Client: The site on this ABC transporter domain-containing protein mixes exposed hydrophobic side chains with charged ones. How does a binder cover the first without stranding the second?

The target is: MVILTVQNLVKQYKGKGKNNLFPALNGLNFHVDSGEFVAVMGPSGSGKTTLLHILSGIDTEYSGSVQLAGSSLSSMKKDQLALLRRQRMGFVFQDYNLLDSLTLRDNIMLPLVLEEQEPEEIEARTAELLSRFGLEEAQDKYPYTVSGGQQQRAAIARAIINGPEIVFADEPTGNLDSKSAETVMRTLSGLNKNQQVTIVMVTHDPFAASCSRRVVFIKDGTVNHELSREKGASRKAFLGTILDSLALTGGVEDDF

The starting 64-residue minibinder is: MDEKKKKALDILADKITEFLIYGINAEEVLEAIEAYEKLKDKYSSNLKEIVKKFKKDIIKQLKR

Backbone model:
């Protein structure tokens, strides 16, 4: 079942002068099925962040169509889009974006607290995620006293505690060393495999992308091609396919 | 939940969410916190504690 549909998505920014338009997205098409883990890859400046802002309803100035769970984002008013982001979406950021004045536990429970959910429900859901993500011993610590990997796992827990229909991850391992990055990707992959959480991850990192089911490669504001992990293929095999594709699409310049 | 309380909480939740996504508008978050606090209604203790802690952090950020 398709949960996200993007059709002919165009986003232009005005350059210097009134008539100089810079196309950040230039007729982008793709879809995401419920329970899918999709990576959106591309070089810096390819439109990945612009795409994420549009898909989340933050950026409403575009043409084309974006539908989430059968609802067109363009038909929603600002307050409906704000509610959509808060209740039906989860977000994971490169810089974690945890609130430093709150413990890991308080950061994780924040979406439910803001909805004024029942205290027993908040406590039960928070405790379950703390256990699942190995954060029980760190739950009363503040973000600045724990590792980047622990911070990101807390951010992932926050992103899913309200049961969103889709999780957007923006470079979720971009600030992590390789060991911590692997642990975070194991966490995201587990959510997708074991709980069927739908994930759209924006990244330039092929190691992170290799955890996905499918990679949508963006270049110059449009889909260049897509890669799908073959049934039964290992992550290592898929990584190899991604790396081969990047070498071909990266363009080897004649020398010198 | 009465309409005035619901609106203030929705605004606060939206501004906190936008702050987490954009990393800006700390002044708007503070305004939303202060509007929420003026209602002096029965809110959960979790929400009161979180807002109190977060307000302190926002004020500190604005003073820099």
């Amino acid at each position: 079942m398709v949960i996200l549909t993007v059709q002919n998505l165009v986003k232009q920014y005005k350059g210097k002068g009134k008539n100089n338009l810079f196309p950040a997205l230039n007729g982008l098409n793709f879809h995401v099925d419920s329970g899918e883990f999709v990576a959106v890859m591309g070089p810096s400046g390819s439109g990945k962040t612009t795409l994420l802002h549009i898909l989340s309803g933050i950026d409403t100035e575009y043409s084309g169509s974006v539908q989430l769970a059968g609802s067109s984002l363009s038909s929603m008013k600002k307050d409906q889009l704000a509610l959509l982001r808060r209740q039906r979406m989860g977000f994971v950021f490169q810089d974690y974006n945890l609130l430093d004045s709150l413990t890991l536990r308080d950061n994780i429970m924040l979406p439910l607290v803001l909805e004024e959910q029942e205290p027993e429900e908040i406590e039960a859901r928070t405790a379950e995620l703390l256990s699942r993500f190995g954060l029980e011993e760190a739950q009363d610590k503040y973000p600045y006293t724990v590792s980047g990997g622990q911070q990101q796992r807390a951010a992932i827990a926050r992103a899913i505690i309200n049961g969103p229909e889709i999780v957007f991850a923006d470079e979720p391992t971009g600030n992590l060393d390789s060991k911590s990055a692997e642990t975070v990707m194991r966490t995201l992959s587990g959510l997708n495999k074991n709980q069927q959480v739908t994930i759209v991850m924006v990244t330039h990192d092929p190691f992170a992308a290799s955890c996905s089911r499918r990679v949508v490669f963006i270049k110059d504001g449009t889909v260049n091609h897509e890669l799908s992990r073959e049934k039964g293929a290992s992550r290592k095999a898929f990584l190899g396919t991604i790396l081969d594709s990047l070498a071909l699409t990266g363009g080897v310049e004649d020398d010198f | 939940m009465d309409e005035k309380k619901k609106k203030a909480l929705d605004i606060l939740a939206d501004k906190i969410t936008e702050f987490l996504i954009y990393g800006i508008n700390a002044e708007e978050v503070l305004e939303a916190i202060e509007a929420y606090e003026k209602l002096k209604d029965k809110y959960s203790s979790n929400l009161k504690e979180i807002v109190k802690k977060f307000k302190k952090d926002i004020i500190k950020q604005l003073k820099r």

Consultant: It presents its first and third helices to the site. All structures and outcomes here are computed predictions, not measurements. Each variant is compared with the template, the best design so far, and every change is in the binder.

Client: What happens with D10→N, L47→I and F54→S?

Consultant: The set is predicted to be strongly deleterious. In the template, D10 forms a salt bridge with target R86, L47 meets target V113, and F54 meets target L99. The variant cannot be placed reliably, so no single change takes the blame.

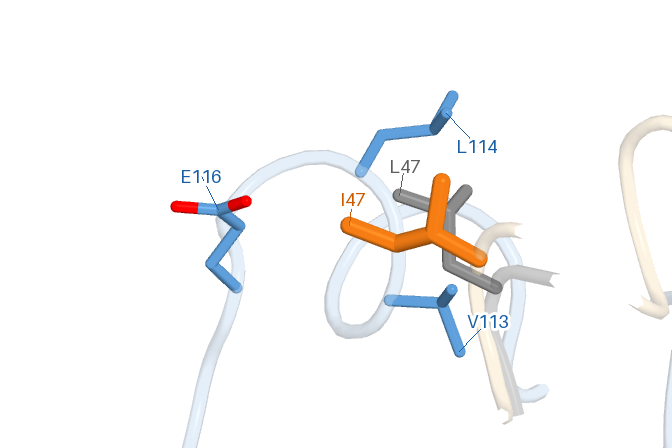
L47→I beside target V113, L114 and E116, with the old side chain gray, the new one orange and target residues blue. Dashes in these pictures mark polar contacts in a single prediction; some don't hold up in repeat predictions, and the text doesn't count them.

Client: And K5→I with I21→V?

Consultant: That is a poorer predicted binder. Position 5 makes no steady contact either way. I21 rests against target F91 and F93, whereas valine meets target I58 and F91. The shorter side chain may fail to span the aromatic pair.

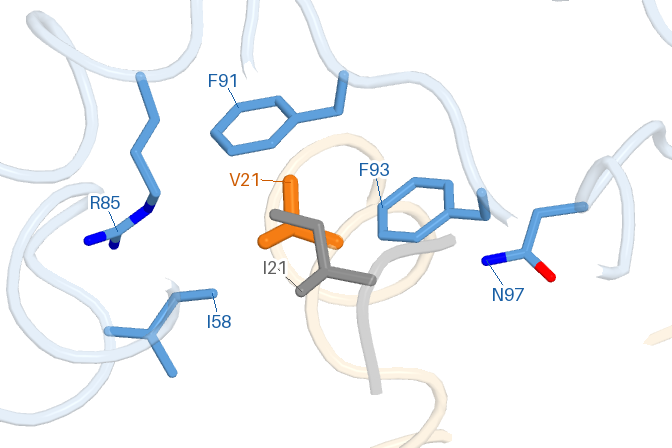
I21→V among target I58, F91 and F93.

Client: What about M1→H, A13→S and L47→F?

Consultant: Predicted binding is far poorer, with no dependable placement. M1 only grazes target E116, but A13 sits against target R86 and L114, and L47 against target V113. Added polarity at 13 or bulk at 47 could be responsible.

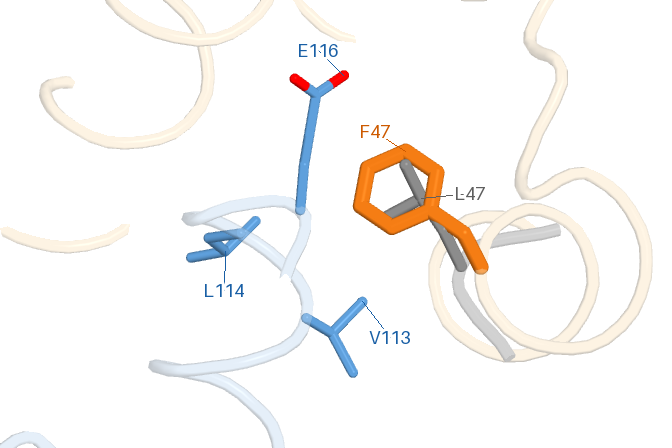
L47→F beside target V113, L114 and E116.

Client: How do T17→M and L20→I fare?

Consultant: They are predicted to be beneficial, and this becomes the template. Threonine hardly reaches target R86, while methionine lies against both R86 and L114. Isoleucine keeps leucine's backbone hydrogen bond to target N97 and contact with target L99. Methionine's reach may help, though neither change is isolated.

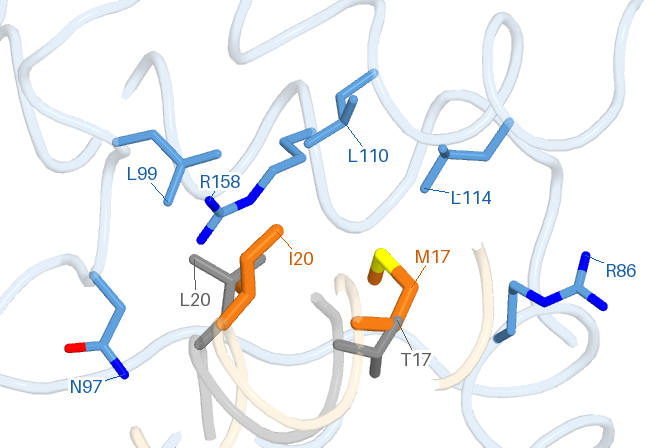
T17→M and L20→I near target R86, N97, L99 and L114.

Client: What does I50→L do?

Consultant: It is predicted to be neutral, so I50 stays. Both isomers cover target L102, L110 and V113, and leucine's added contact with target D106 brings no evident gain.

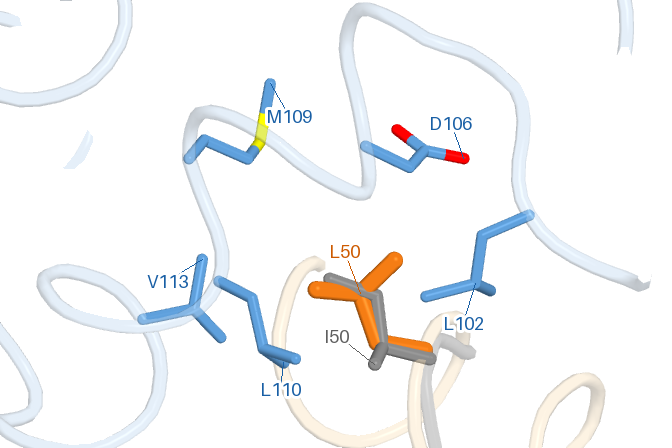
I50→L among target L102, D106, L110 and V113.

Client: And A13→T with I20→Q?

Consultant: This is a much poorer predicted binder. Threonine retains alanine's contacts. Glutamine keeps the backbone bond to target N97 but loses target L99, while binder M17 shifts from target L114 toward R85 and F91. A polar amide may suit this hydrophobic spot poorly, although crowding at 13 could contribute.

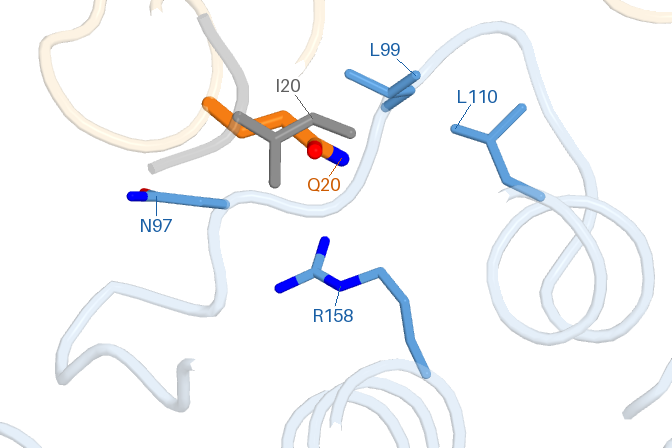
I20→Q near target N97, L99, L110 and R158.

Client: Suppose I20→Q comes with F54→W instead?

Consultant: That pair is also predicted to be strongly deleterious, and no reliable complex emerges. Both original residues touch target L99. The shared glutamine is suspect, but tryptophan's bulk is another possible cause.

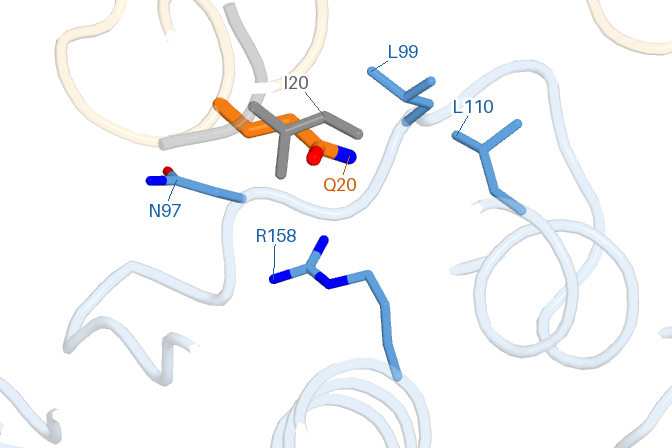
I20→Q beside target N97 and L99.

Client: What about Y22→M?

Consultant: It gives a better predicted binder and is carried forward. Tyrosine hydrogen-bonds to target S56 and touches target I58. Methionine gives up the bond, keeps I58 and adds target H53. A flexible nonpolar chain may fit more easily, but binder M17, I20 and I21 each lose a contact, so the explanation is incomplete.

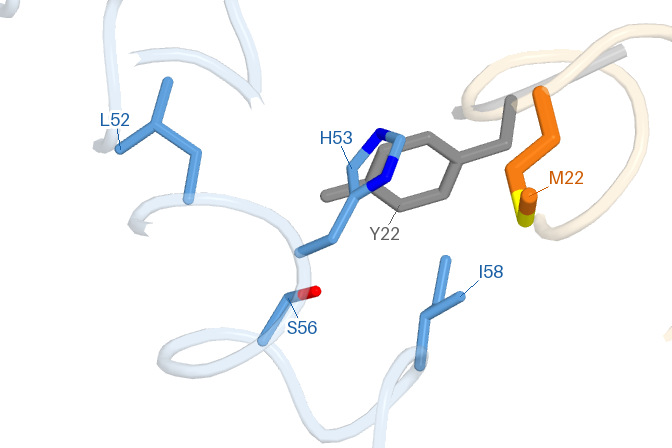
Y22→M near target H53, S56 and I58.

Client: And F19→Y?

Consultant: Predicted binding is essentially unchanged, and F19 remains. Either ring lies against target L99, so the hydroxyl seems merely tolerated. Binder I20 gains contact with target R158, to no clear benefit.

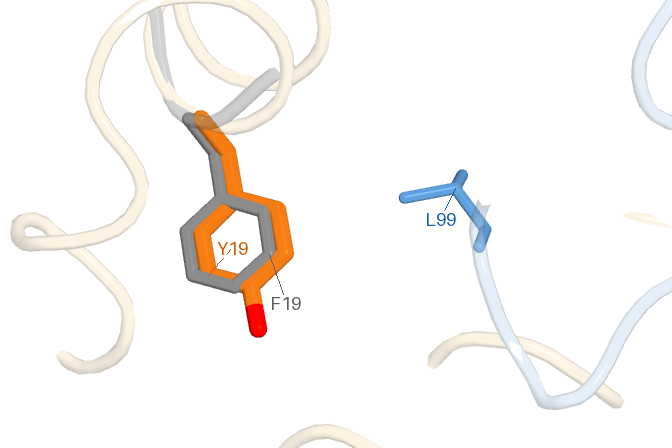
F19→Y beside target L99.

Client: How about D10→N, D14→N and S45→G?

Consultant: Together they are predicted to be neutral, and the template stands. Both salt bridges to target R86 become hydrogen bonds, while position 45 stays off the interface. Neutral amides may serve this arginine adequately, or contacts regained by binder M17, I20 and I21 may compensate.

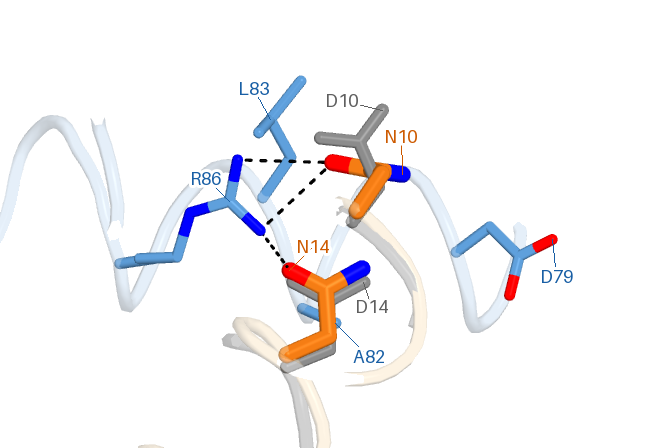
D10→N and D14→N near target A82 and R86.

Client: What follows from D14→P, I21→L and F54→Y?

Consultant: A far poorer predicted binder, with no trustworthy placement. Proline removes a salt bridge to target R86 and tends to break helices. The other changes reshape side chains facing target F91, F93 and L99, so the cause is unresolved.

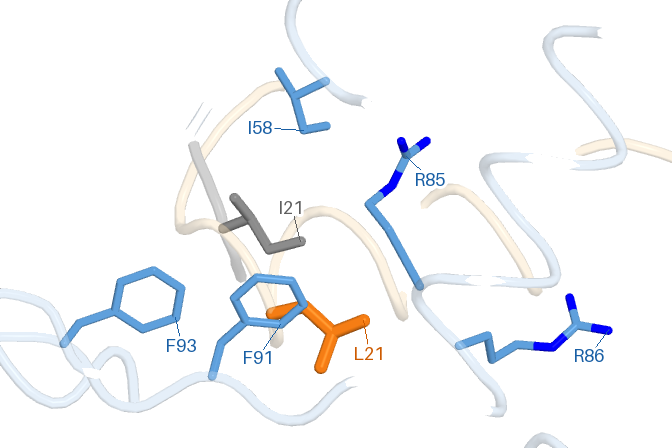
I21→L among target I58, F91 and F93.

Client: And M17→T with F54→V?

Consultant: The pair is predicted to be beneficial and enters the template. Valine keeps phenylalanine's contact with target L99 and adds target L102, while threonine largely withdraws from target R86. Elsewhere, binder S44 gains a hydrogen bond to target E116, and binder D57 reaches target L99. A compact residue at 54 may let the third helix settle better, though that is an inference from a paired change.

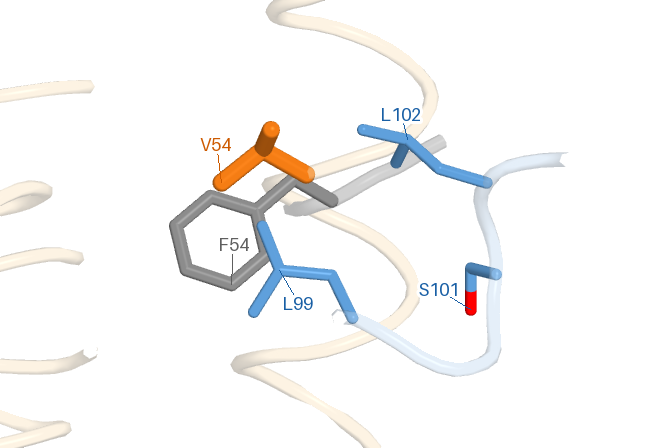
F54→V near target L99, S101 and L102.

Client: What do E18→Q and Y43→M do?

Consultant: They are predicted to be deleterious. Glutamine touches target I58 but loses the salt bridge to target R85, and binder D14 switches from target R86 to R85. Methionine loses tyrosine's faint contact with target E116, and binder S44's bond to that glutamate disappears. Either disturbance could matter.

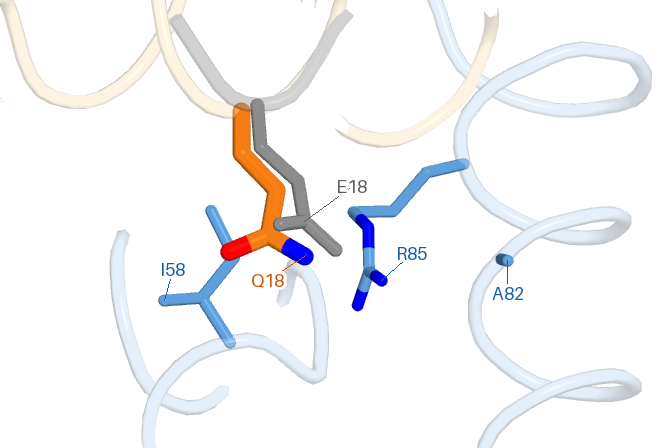
E18→Q near target I58, A82 and R85.

Client: How about T17→D, V54→S and D57→L?

Consultant: Predicted binding is much poorer, and the binder's position becomes uncertain. The changes put a charge near target R86, a polar group against target L99 and L102, and a nonpolar side chain where D57 hydrogen-bonds to target S101. Their effects cannot be separated.

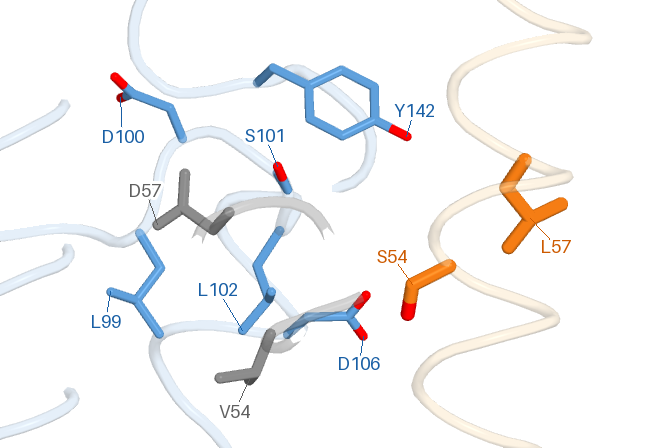
V54→S and D57→L near target L99, S101 and L102, with the variant laid onto the template's pose.

Client: And T17→M, Y43→F and N46→Q?

Consultant: This better predicted binder becomes the template. Methionine again spans target R86 and L114. Phenylalanine rests against target E116, which tyrosine only brushes. Glutamine keeps asparagine's contact with target V113 and, being longer, hydrogen-bonds to target E123. Any of the three may contribute.

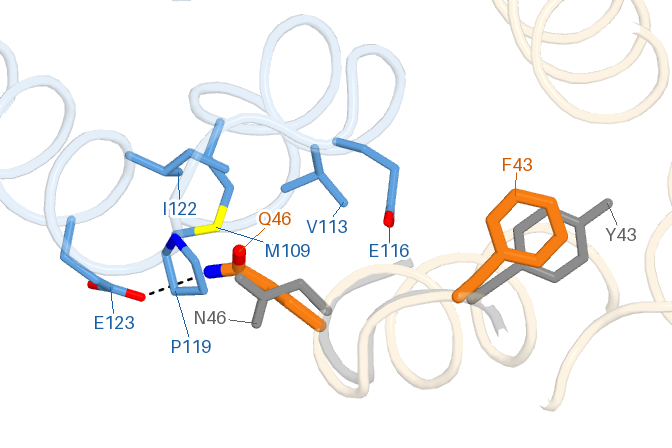
Y43→F and N46→Q near target V113, E116 and E123.

Client: What does D10→N do alone?

Consultant: It is predicted to be neutral, so D10 is retained. The salt bridge to target R86 dwindles to a glancing contact, suggesting that it is dispensable here.

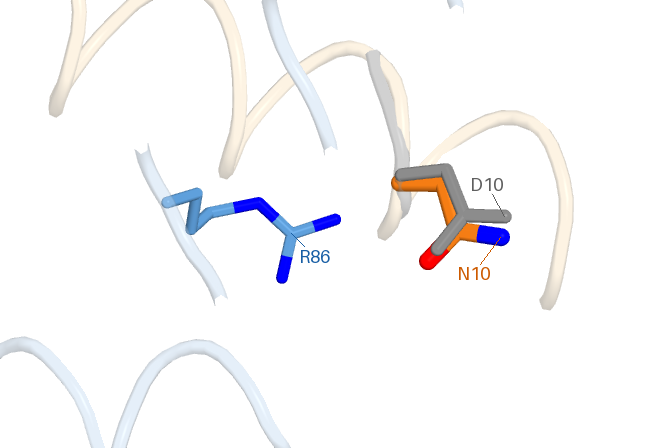
D10→N beside target R86.

Client: And K56→T with K60→Y?

Consultant: Predicted binding stays about level, and neither is adopted. Both lysines skim target S101. Threonine makes firmer contact with it, while tyrosine finds no steady partner. These positions look peripheral.

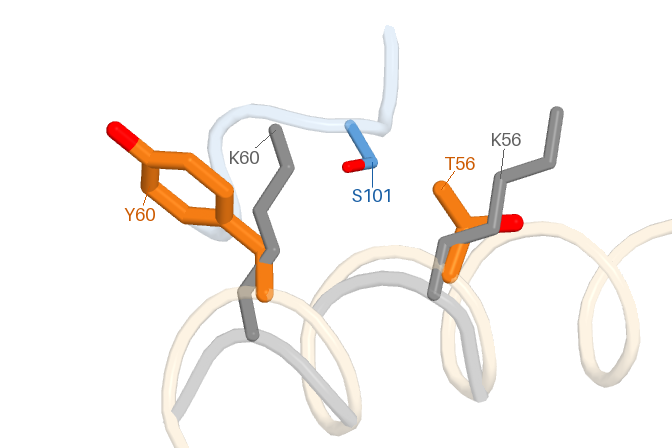
K56→T and K60→Y near target S101.

Client: Which design is best overall?

Consultant: The one carrying T17→M, L20→I, Y22→M, Y43→F, N46→Q and F54→V. It is a far better predicted binder than the start, with a confidently modelled interface.

Its sequence is: MDEKKKKALDILADKIMEFIIMGINAEEVLEAIEAYEKLKDKFSSQLKEIVKKVKKDIIKQLKR

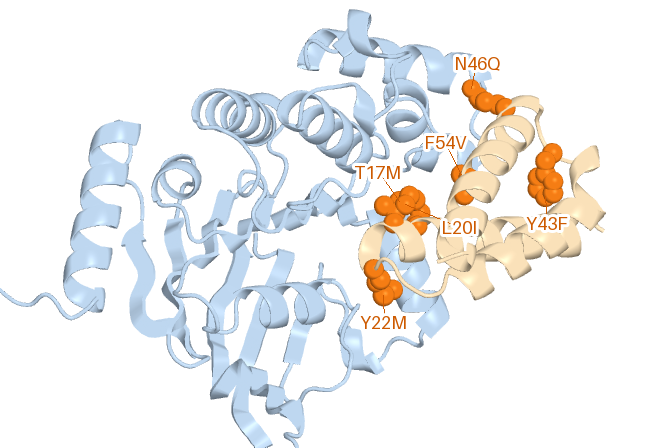
The whole final complex, with the target pale blue, the binder pale orange and side chains that differ from the start as orange spheres.

Client: So what does this target want from a binder?

Consultant: The predictions favor well-fitted hydrophobic side chains edged by polar partners. On the first helix, that means I21 against target F91 and F93, I20 against target L99, and flexible M22 beside target I58. Small A13 and long M17 cover target R86 and L114, although threonine at 17 also appears in an improved variant. On the third helix, aliphatic L47, I50 and V54 cover the target patch running from L99 and L102 to V113.

Around that core, the favored design pairs binder E18 with target R85, D14 with target R86, Q46 with target E123, D57 with target S101, and F43 and S44 with target E116. The charges at 10 and 14 appear replaceable by amides.

The predictions argue against polar residues at 13, 20 or 54, larger rings at 54, reshaping 21 or 47, removing the charge at 18, and proline within the first helix. Each of those warnings comes from combined changes, so each remains tentative.